# Substitutions in a minibinder against an XRE family transcriptional regulator

The target was an XRE family transcriptional regulator from Eubacteriales, or possibly one domain of it.

Target sequence: MNSDYDIESTEHLLQELKKIKLNPKALHAFQEQYTPHHSFQSLSDYLNYYIAEHPNLETRKICIDANITPSYGNQIFNGTKKRPGKYKLIPICIAMGMSLTETNRALRLAEAAELDPRNKQDMALIICINEKVRTTYEVNEFLTAAELPPLE

Starting binder sequence: SEAGLDPVERMAVAAARRVLREFGREATEEAVREFLEGFRRFVRENPGYSRLSNLYRFIAQYKRALAAQ

Folding the sequences together gives this model.
Amino acid sequence: MNSDYDIESTEHLLQELKKIKLNPKALHAFQEQYTPHHSFQSLSDYLNYYIAEHPNLETRKICIDANITPSYGNQIFNGTKKRPGKYKLIPICIAMGMSLTETNRALRLAEAAELDPRNKQDMALIICINEKVRTTYEVNEFLTAAELPPLE
Amino acid sequence: SEAGLDPVERMAVAAARRVLREFGREATEEAVREFLEGFRRFVRENPGYSRLSNLYRFIAQYKRALAAQ
Repeated sequence: MNSDYDIESTEHLLQELKKIKLNPKALHAFQEQYTPHHSFQSLSDYLNYYIAEHPNLETRKICIDANITPSYGNQIFNGTKKRPGKYKLIPICIAMGMSLTETNRALRLAEAAELDPRNKQDMALIICINEKVRTTYEVNEFLTAAELPPLE
Repeated sequence: SEAGLDPVERMAVAAARRVLREFGREATEEAVREFLEGFRRFVRENPGYSRLSNLYRFIAQYKRALAAQ
């Protein structure tokens, strides 16, 4: 899997854009040079790509592990729900076995804030992601033991 | 042939070859054509998804079918 290998990270692109002058020709030259590896335009396209790259994943099981209804999950996977909230999307990413980088990419595509390692609840969620916790049940056991609010 | 293929369909042809090779199958022109026709049918049957999402969904289904053999 090469999604963790995203050399076209936001930070990298911002540094490259600092080099571009206020000139339409320079902008067009950069745009033509920019060749995104799996540059997704929507959350649903990204999530379906991830499932295609991990054939053991199945949307029904993802919904069970994330503790969401099939109806709500279908709205996300089919693109009807384009902007699920940050803390609604994170359990889905965890159920899919995503890395921190992959989770933050999904959050960005949903136009939600990325996980913030200075936020105490997000610290705990990052630990869950790094430890490859898969179910919202397990996440909430950890959050509760750490005296943090559980995910809904 | 790739004549008359849009960008998503070109991706579908490339995906067919990659997936068949991944599963140890020969990526014959017939197999690639059958994949492309299956993808086109899948798009028609699933209009609620973008064409790109449907490509990925079709790929996942196709891989599962190959793994079950």

All structures and binding outcomes here were predicted computationally, and none was measured in an experiment.

## A60M

With A60M, in the binder's third helix, computed binding went down. The alanine had rested against target A52, whereas the methionine variant could not be placed reliably on the target. A small side chain probably suited this close approach between helices. The starting design remained the running best.

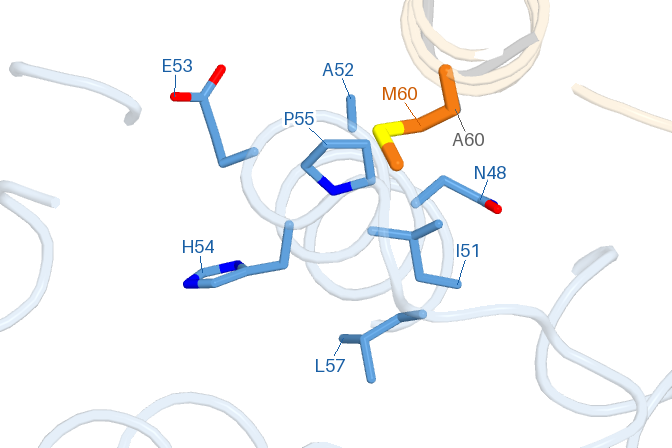
A60M laid onto the earlier design's pose, with the old side chain gray, the new one orange and target residues, including I51, A52 and P55, blue. Each close-up shows one of several predicted models, with close polar atoms joined by dashes; the text counts only contacts that most of the models share.

## R64M

R64M, a turn further along that helix, left computed binding about level. Arginine had donated a hydrogen bond to the backbone of target L57, while methionine made no lasting contact, and binder Y56 also lost its packing on target A52. The contacts did not explain why these losses were tolerated. The substitution was not kept.

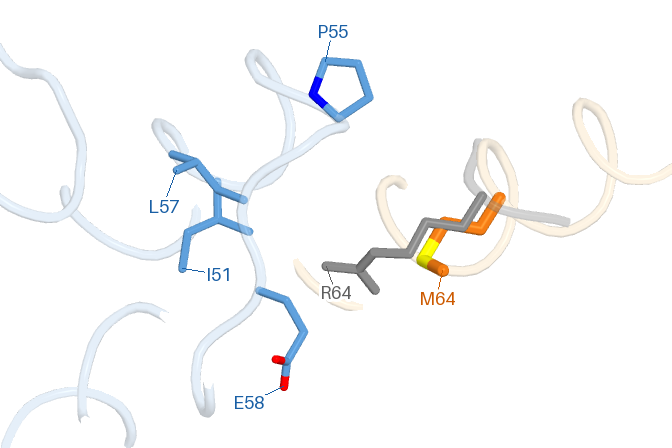
R64M beside target P55, L57 and E58.

## M11L

M11L, in the binder's first helix, came out ahead in the prediction and became the running best. Neither residue touched the target consistently, so any benefit was presumably indirect, perhaps from the less flexible leucine steadying the binder's fold.

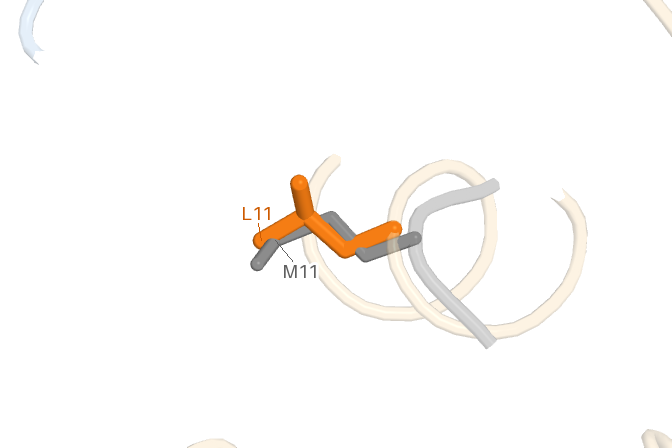
M11L, with no target residue near enough to be drawn.

## A60D

The modelled interface deteriorated with A60D, which was discarded. In the running best, the alanine lay against target I51 and A52, and with aspartate no dependable binding pose emerged. Like methionine, it added bulk, and it probably also paid for bringing a charge against nonpolar side chains.

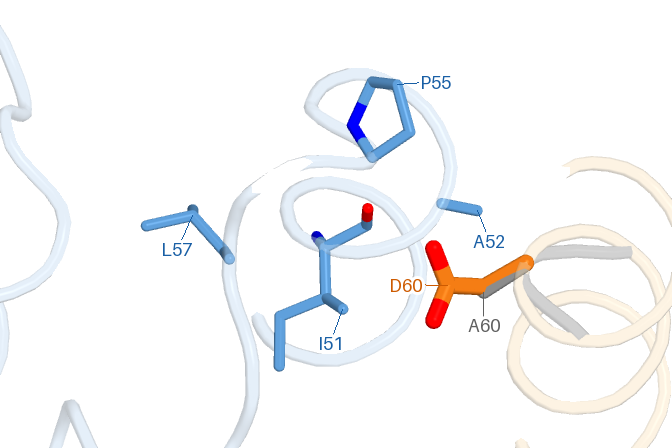
A60D laid onto the earlier design's pose, near target I51 and A52.

## R64Y

R64Y was predicted to diminish binding and was set aside. Arginine only grazed target P55 and L57 in this model of the running best, and tyrosine found no stable contact. A rigid ring may have fitted beside this target loop less easily than the flexible arginine or methionine.

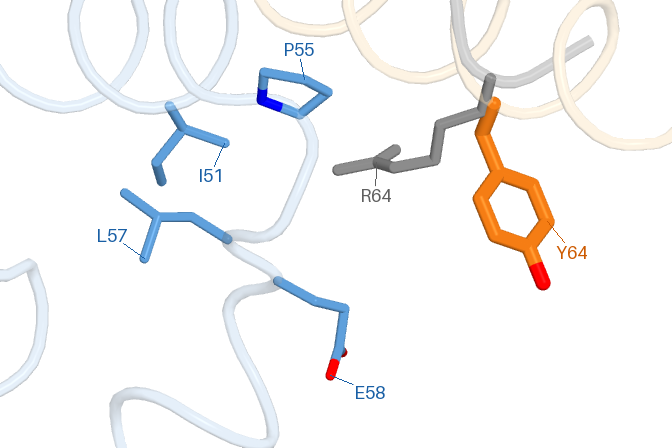
R64Y near target P55, L57 and E58.

## Y49H

Computed binding fell steeply with Y49H, in the loop before the binder's third helix. The tyrosine had packed against target F77 and N78 and formed a hydrogen bond with target N74. With histidine the binder's placement became uncertain, suggesting that the smaller, more polar ring could not cover the same surface. Tyrosine was retained.

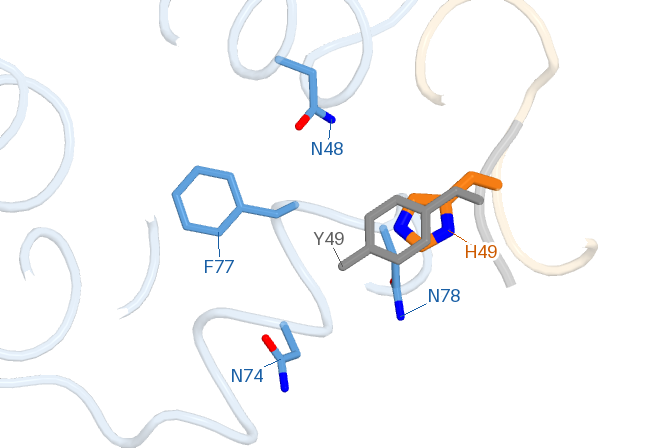
Y49H with target N74, F77 and N78.

## S50R

S50R, in the same binder loop, came out behind in the prediction. Serine had made a hydrogen bond to target D45. Arginine formed a salt bridge with D45, a hydrogen bond to target S42, and packed on both. The richer contacts did not account for the result, though immobilizing a long side chain may have cost more than they returned. Serine stayed.

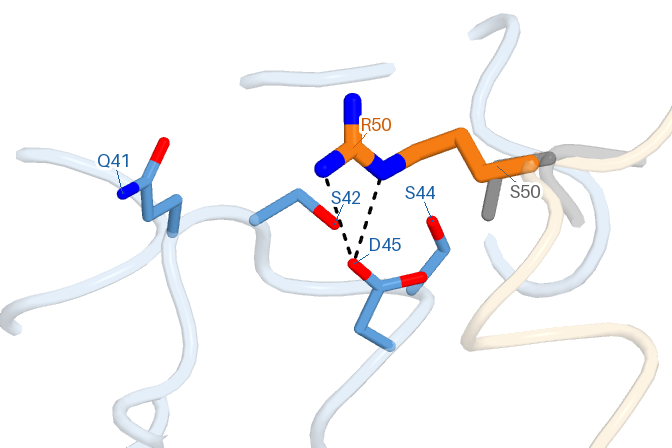
S50R beside target S42 and D45.

## S53G

The modelled interface deteriorated sharply with S53G, in the binder's third helix, and the variant was dropped. The serine had made hydrogen bonds to target D45, involving side chains and backbones, and had both bonded to and packed against target N48. The glycine variant had no well-defined pose. Removing the hydroxyl probably broke this network, and glycine also tends to destabilize helices.

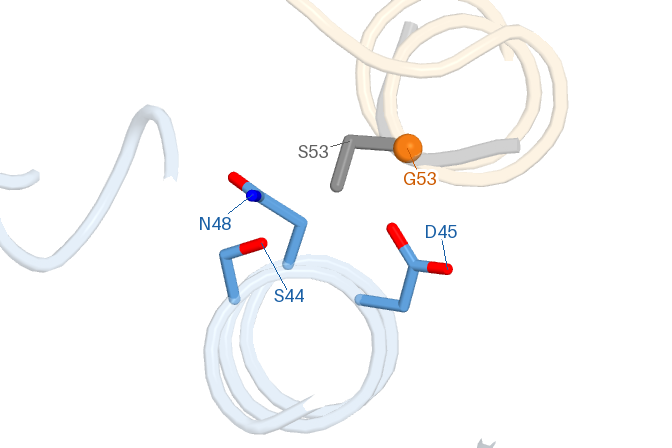
S53G with target S44, D45 and N48.

## S53N

S53N also came out far behind the running best in the prediction. Asparagine can form hydrogen bonds, yet the serine's network with target D45 and N48 gave way to an uncertain pose. Together with glycine, this suggested that the site needed a polar group of just serine's reach, and serine was kept.

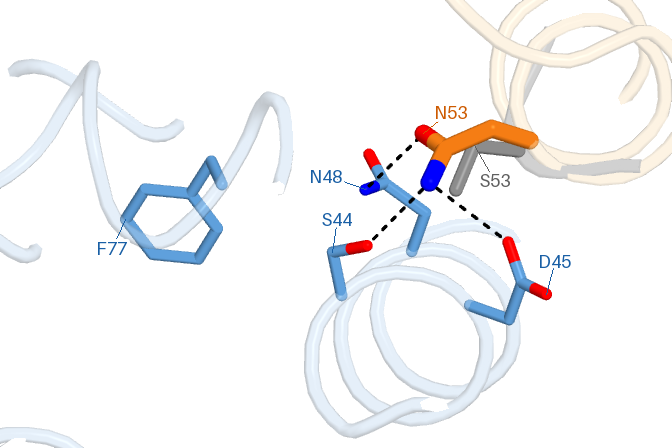
S53N next to target S44, D45 and N48.

## V8L

Computed binding went up with V8L, in the binder's first helix, and it joined M11L in the running best. Neither valine nor leucine made sustained contact with the target. Leucine favors helices more than the β-branched valine does, which may have helped the binder hold its shape.

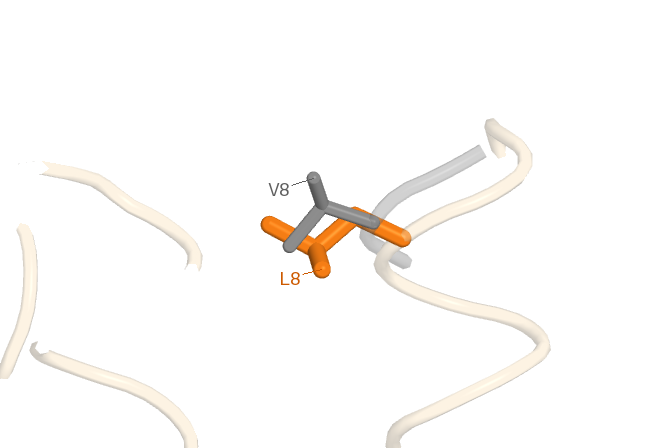
V8L, with no target residue within drawing range.

## Y49W

Y49W was predicted to diminish binding greatly and was not adopted. Tryptophan packed on target F77 and N78, as the binder's tyrosine had, but binder R64 lost its hydrogen bond to the backbone of target L57. The larger ring may have shifted the binder enough to disturb the far end of the interface.

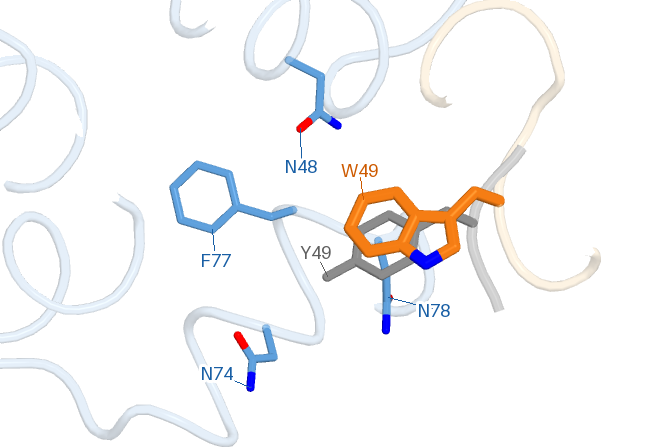
Y49W against target F77 and N78.

## K63V

With K63V, in the binder's third helix, computed binding went down sharply. Lysine had made a hydrogen bond to the backbone of target A52, a salt bridge with target E53, and a packing contact with target P55. The valine variant yielded no trustworthy pose, probably because a short, uncharged side chain could replace neither the reach nor the polar bonds. Lysine stayed.

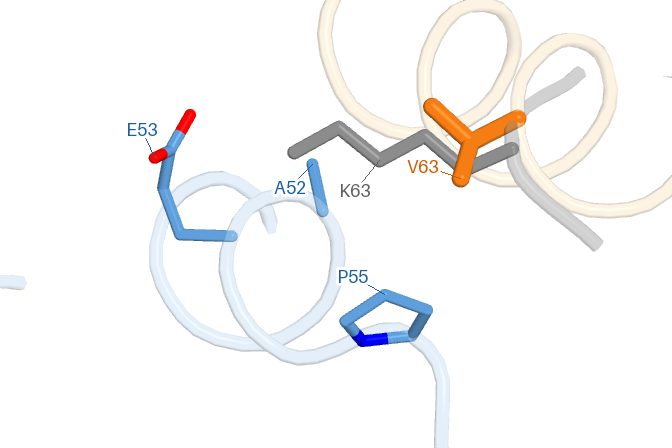
K63V with target A52, E53 and P55.

## Y49L

The modelled interface deteriorated severely with Y49L, which was discarded. The binder's tyrosine had lain against target F77 and N78, while leucine left the pose unresolved. Since histidine and tryptophan had also fared poorly, neither hydrophobicity nor a ring alone seemed sufficient, and tyrosine's particular size, shape and hydroxyl may all have mattered.

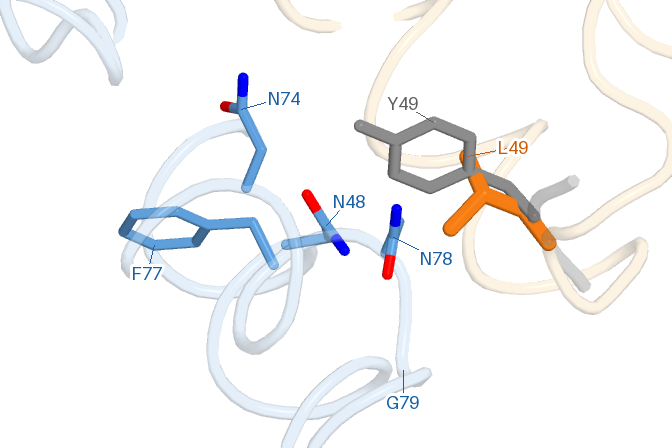
Y49L near target N74, F77 and N78.

## N46A

N46A, in the loop before the binder's third helix, was predicted to boost binding greatly and was carried forward with V8L and M11L. Neither residue engaged the target steadily, so direct contacts offered no explanation. Alanine may have favored a loop shape that presented binder Y49 and S50 well.

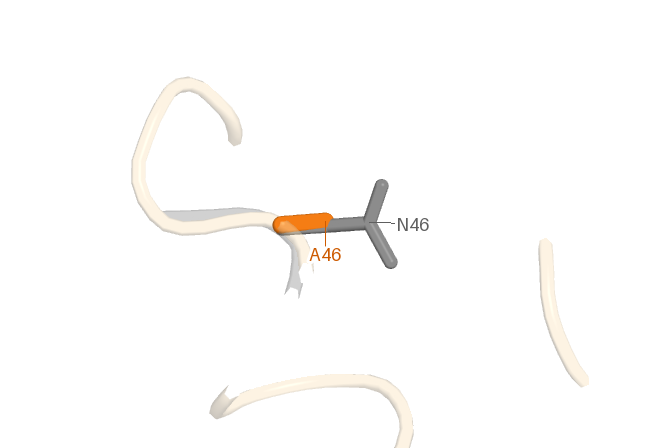
N46A, with no target residue close enough to appear.

## L52I

L52I, early in the binder's third helix, came out far behind in the prediction. Both isomers packed on target D45, but with isoleucine, binder Y56 lost its contact with target A52. Branching nearer the backbone may have nudged the helix and displaced the tyrosine a turn away. That contact had also vanished harmlessly with R64M, so it was probably not the whole reason. Leucine was retained.

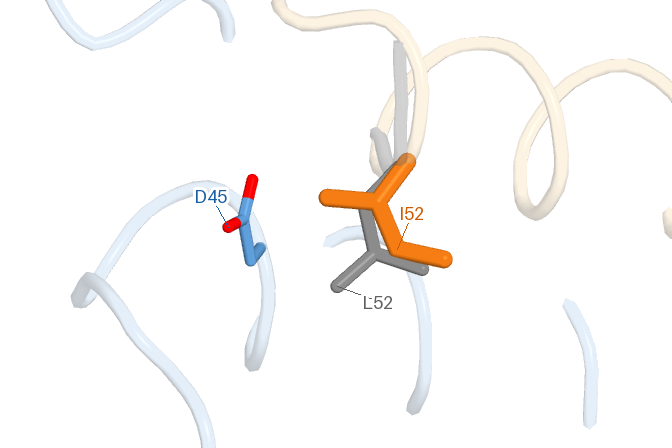
L52I beside target D45.

## Y56Q

Computed binding dropped heavily with Y56Q, in the middle of the binder's third helix. The tyrosine had packed against target F40, N48, Y49 and A52, and with glutamine the binder had no reliable placement. A slender, polar side chain presumably could not fill this partly aromatic site. The running best was unchanged.

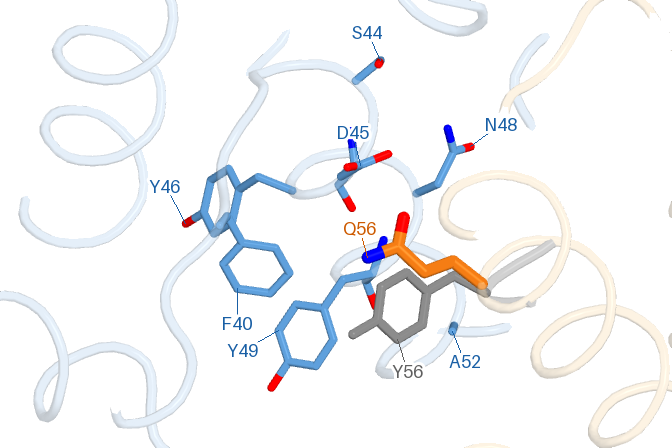
Y56Q laid onto the earlier design's pose, among target F40, N48, Y49 and A52.

## A60Y

A60Y was predicted to diminish binding and was not kept. Tyrosine preserved the alanine's packing on target I51 and A52, extended it to P55 and L57, and made a hydrogen bond to the L57 backbone. Binder R64 lost its own contacts with P55 and that backbone, forming a salt bridge with target E58 instead. The ring seemed to have displaced its neighbor, again suggesting little spare room at position 60.

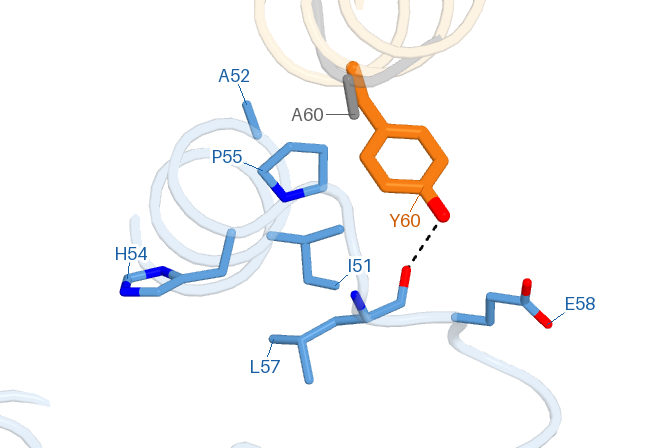
A60Y with target I51, A52, P55 and L57.

## R64K

With R64K the modelled interface deteriorated, and arginine was kept. Here arginine had packed on target P55 and made hydrogen bonds to the backbones of P55 and L57, whereas lysine merely brushed target P55, L57 and E58. Positive charge alone seemed insufficient. The lost bonds were an incomplete explanation, because methionine had been tolerated without them in the starting design.

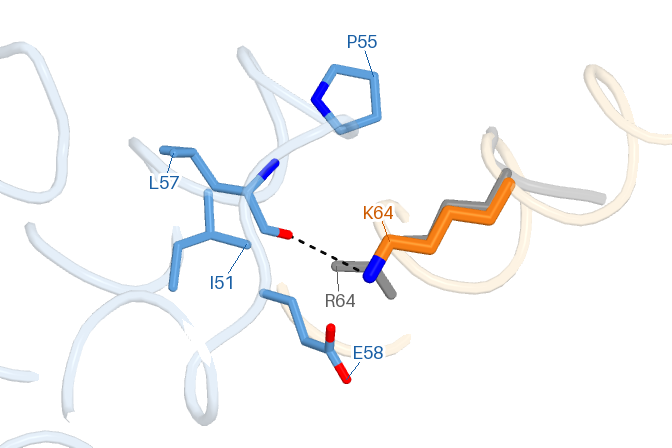
R64K near target P55, L57 and E58.

## Y56H

Y56H came out far behind in the prediction and was dropped. The tyrosine's packing against target F40, N48, Y49 and A52 was replaced by a pose too uncertain to interpret. Histidine kept a ring but, like glutamine, was smaller and more polar, and probably left the site poorly filled.

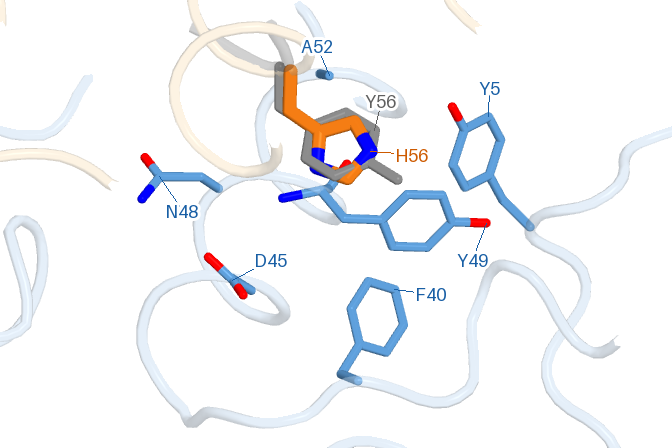
Y56H among target F40, N48, Y49 and A52.

## The resulting design and the target's preferences

The best design overall carried V8L+M11L+N46A. It came out far ahead of the start in the prediction, with a confidently modelled interface.

Final binder sequence: SEAGLDPLERLAVAAARRVLREFGREATEEAVREFLEGFRRFVREAPGYSRLSNLYRFIAQYKRALAAQ

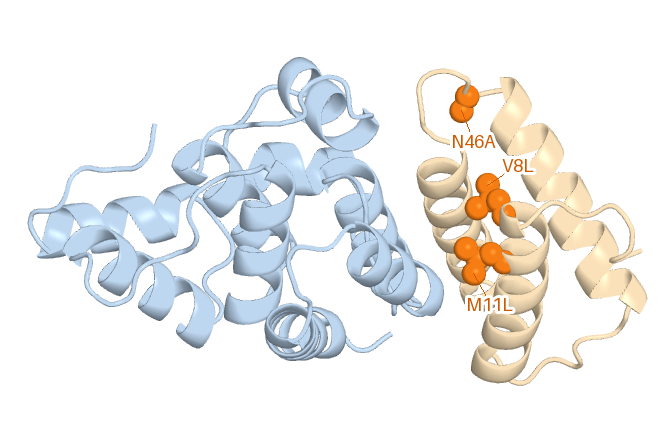
The whole final complex, with the target pale blue, the binder pale orange and the side chains that differ from the start as orange spheres.

The predictions favored an interface carried by the binder's third helix and the loop before it. They called for tyrosine at binder position 56, against target F40, N48, Y49 and A52, and at binder position 49, beside target N78. Around target D45, they favored small hydroxyl side chains at binder positions 50 and 53, with S53 also bonding to target N48, and leucine at binder position 52.

Further along, the predictions preferred a small alanine at binder position 60, against target I51 and A52, and a long, positive lysine at binder position 63, reaching target E53. Arginine at binder position 64 suited the backbone of the target's P55 and L57 loop, although methionine had been tolerated. Binder R57 and I59 packed on target N48 and A52, respectively, but were never varied.

The changes to avoid, according to the predictions, were replacing either tyrosine or S53, shortening K63, moving the branch of L52, putting tyrosine or lysine at position 64, and enlarging positions 50 or 60, even when that added contacts. Every computed gain came from a position without steady target contact, which favored preserving the binding face and refining the structure that supported it.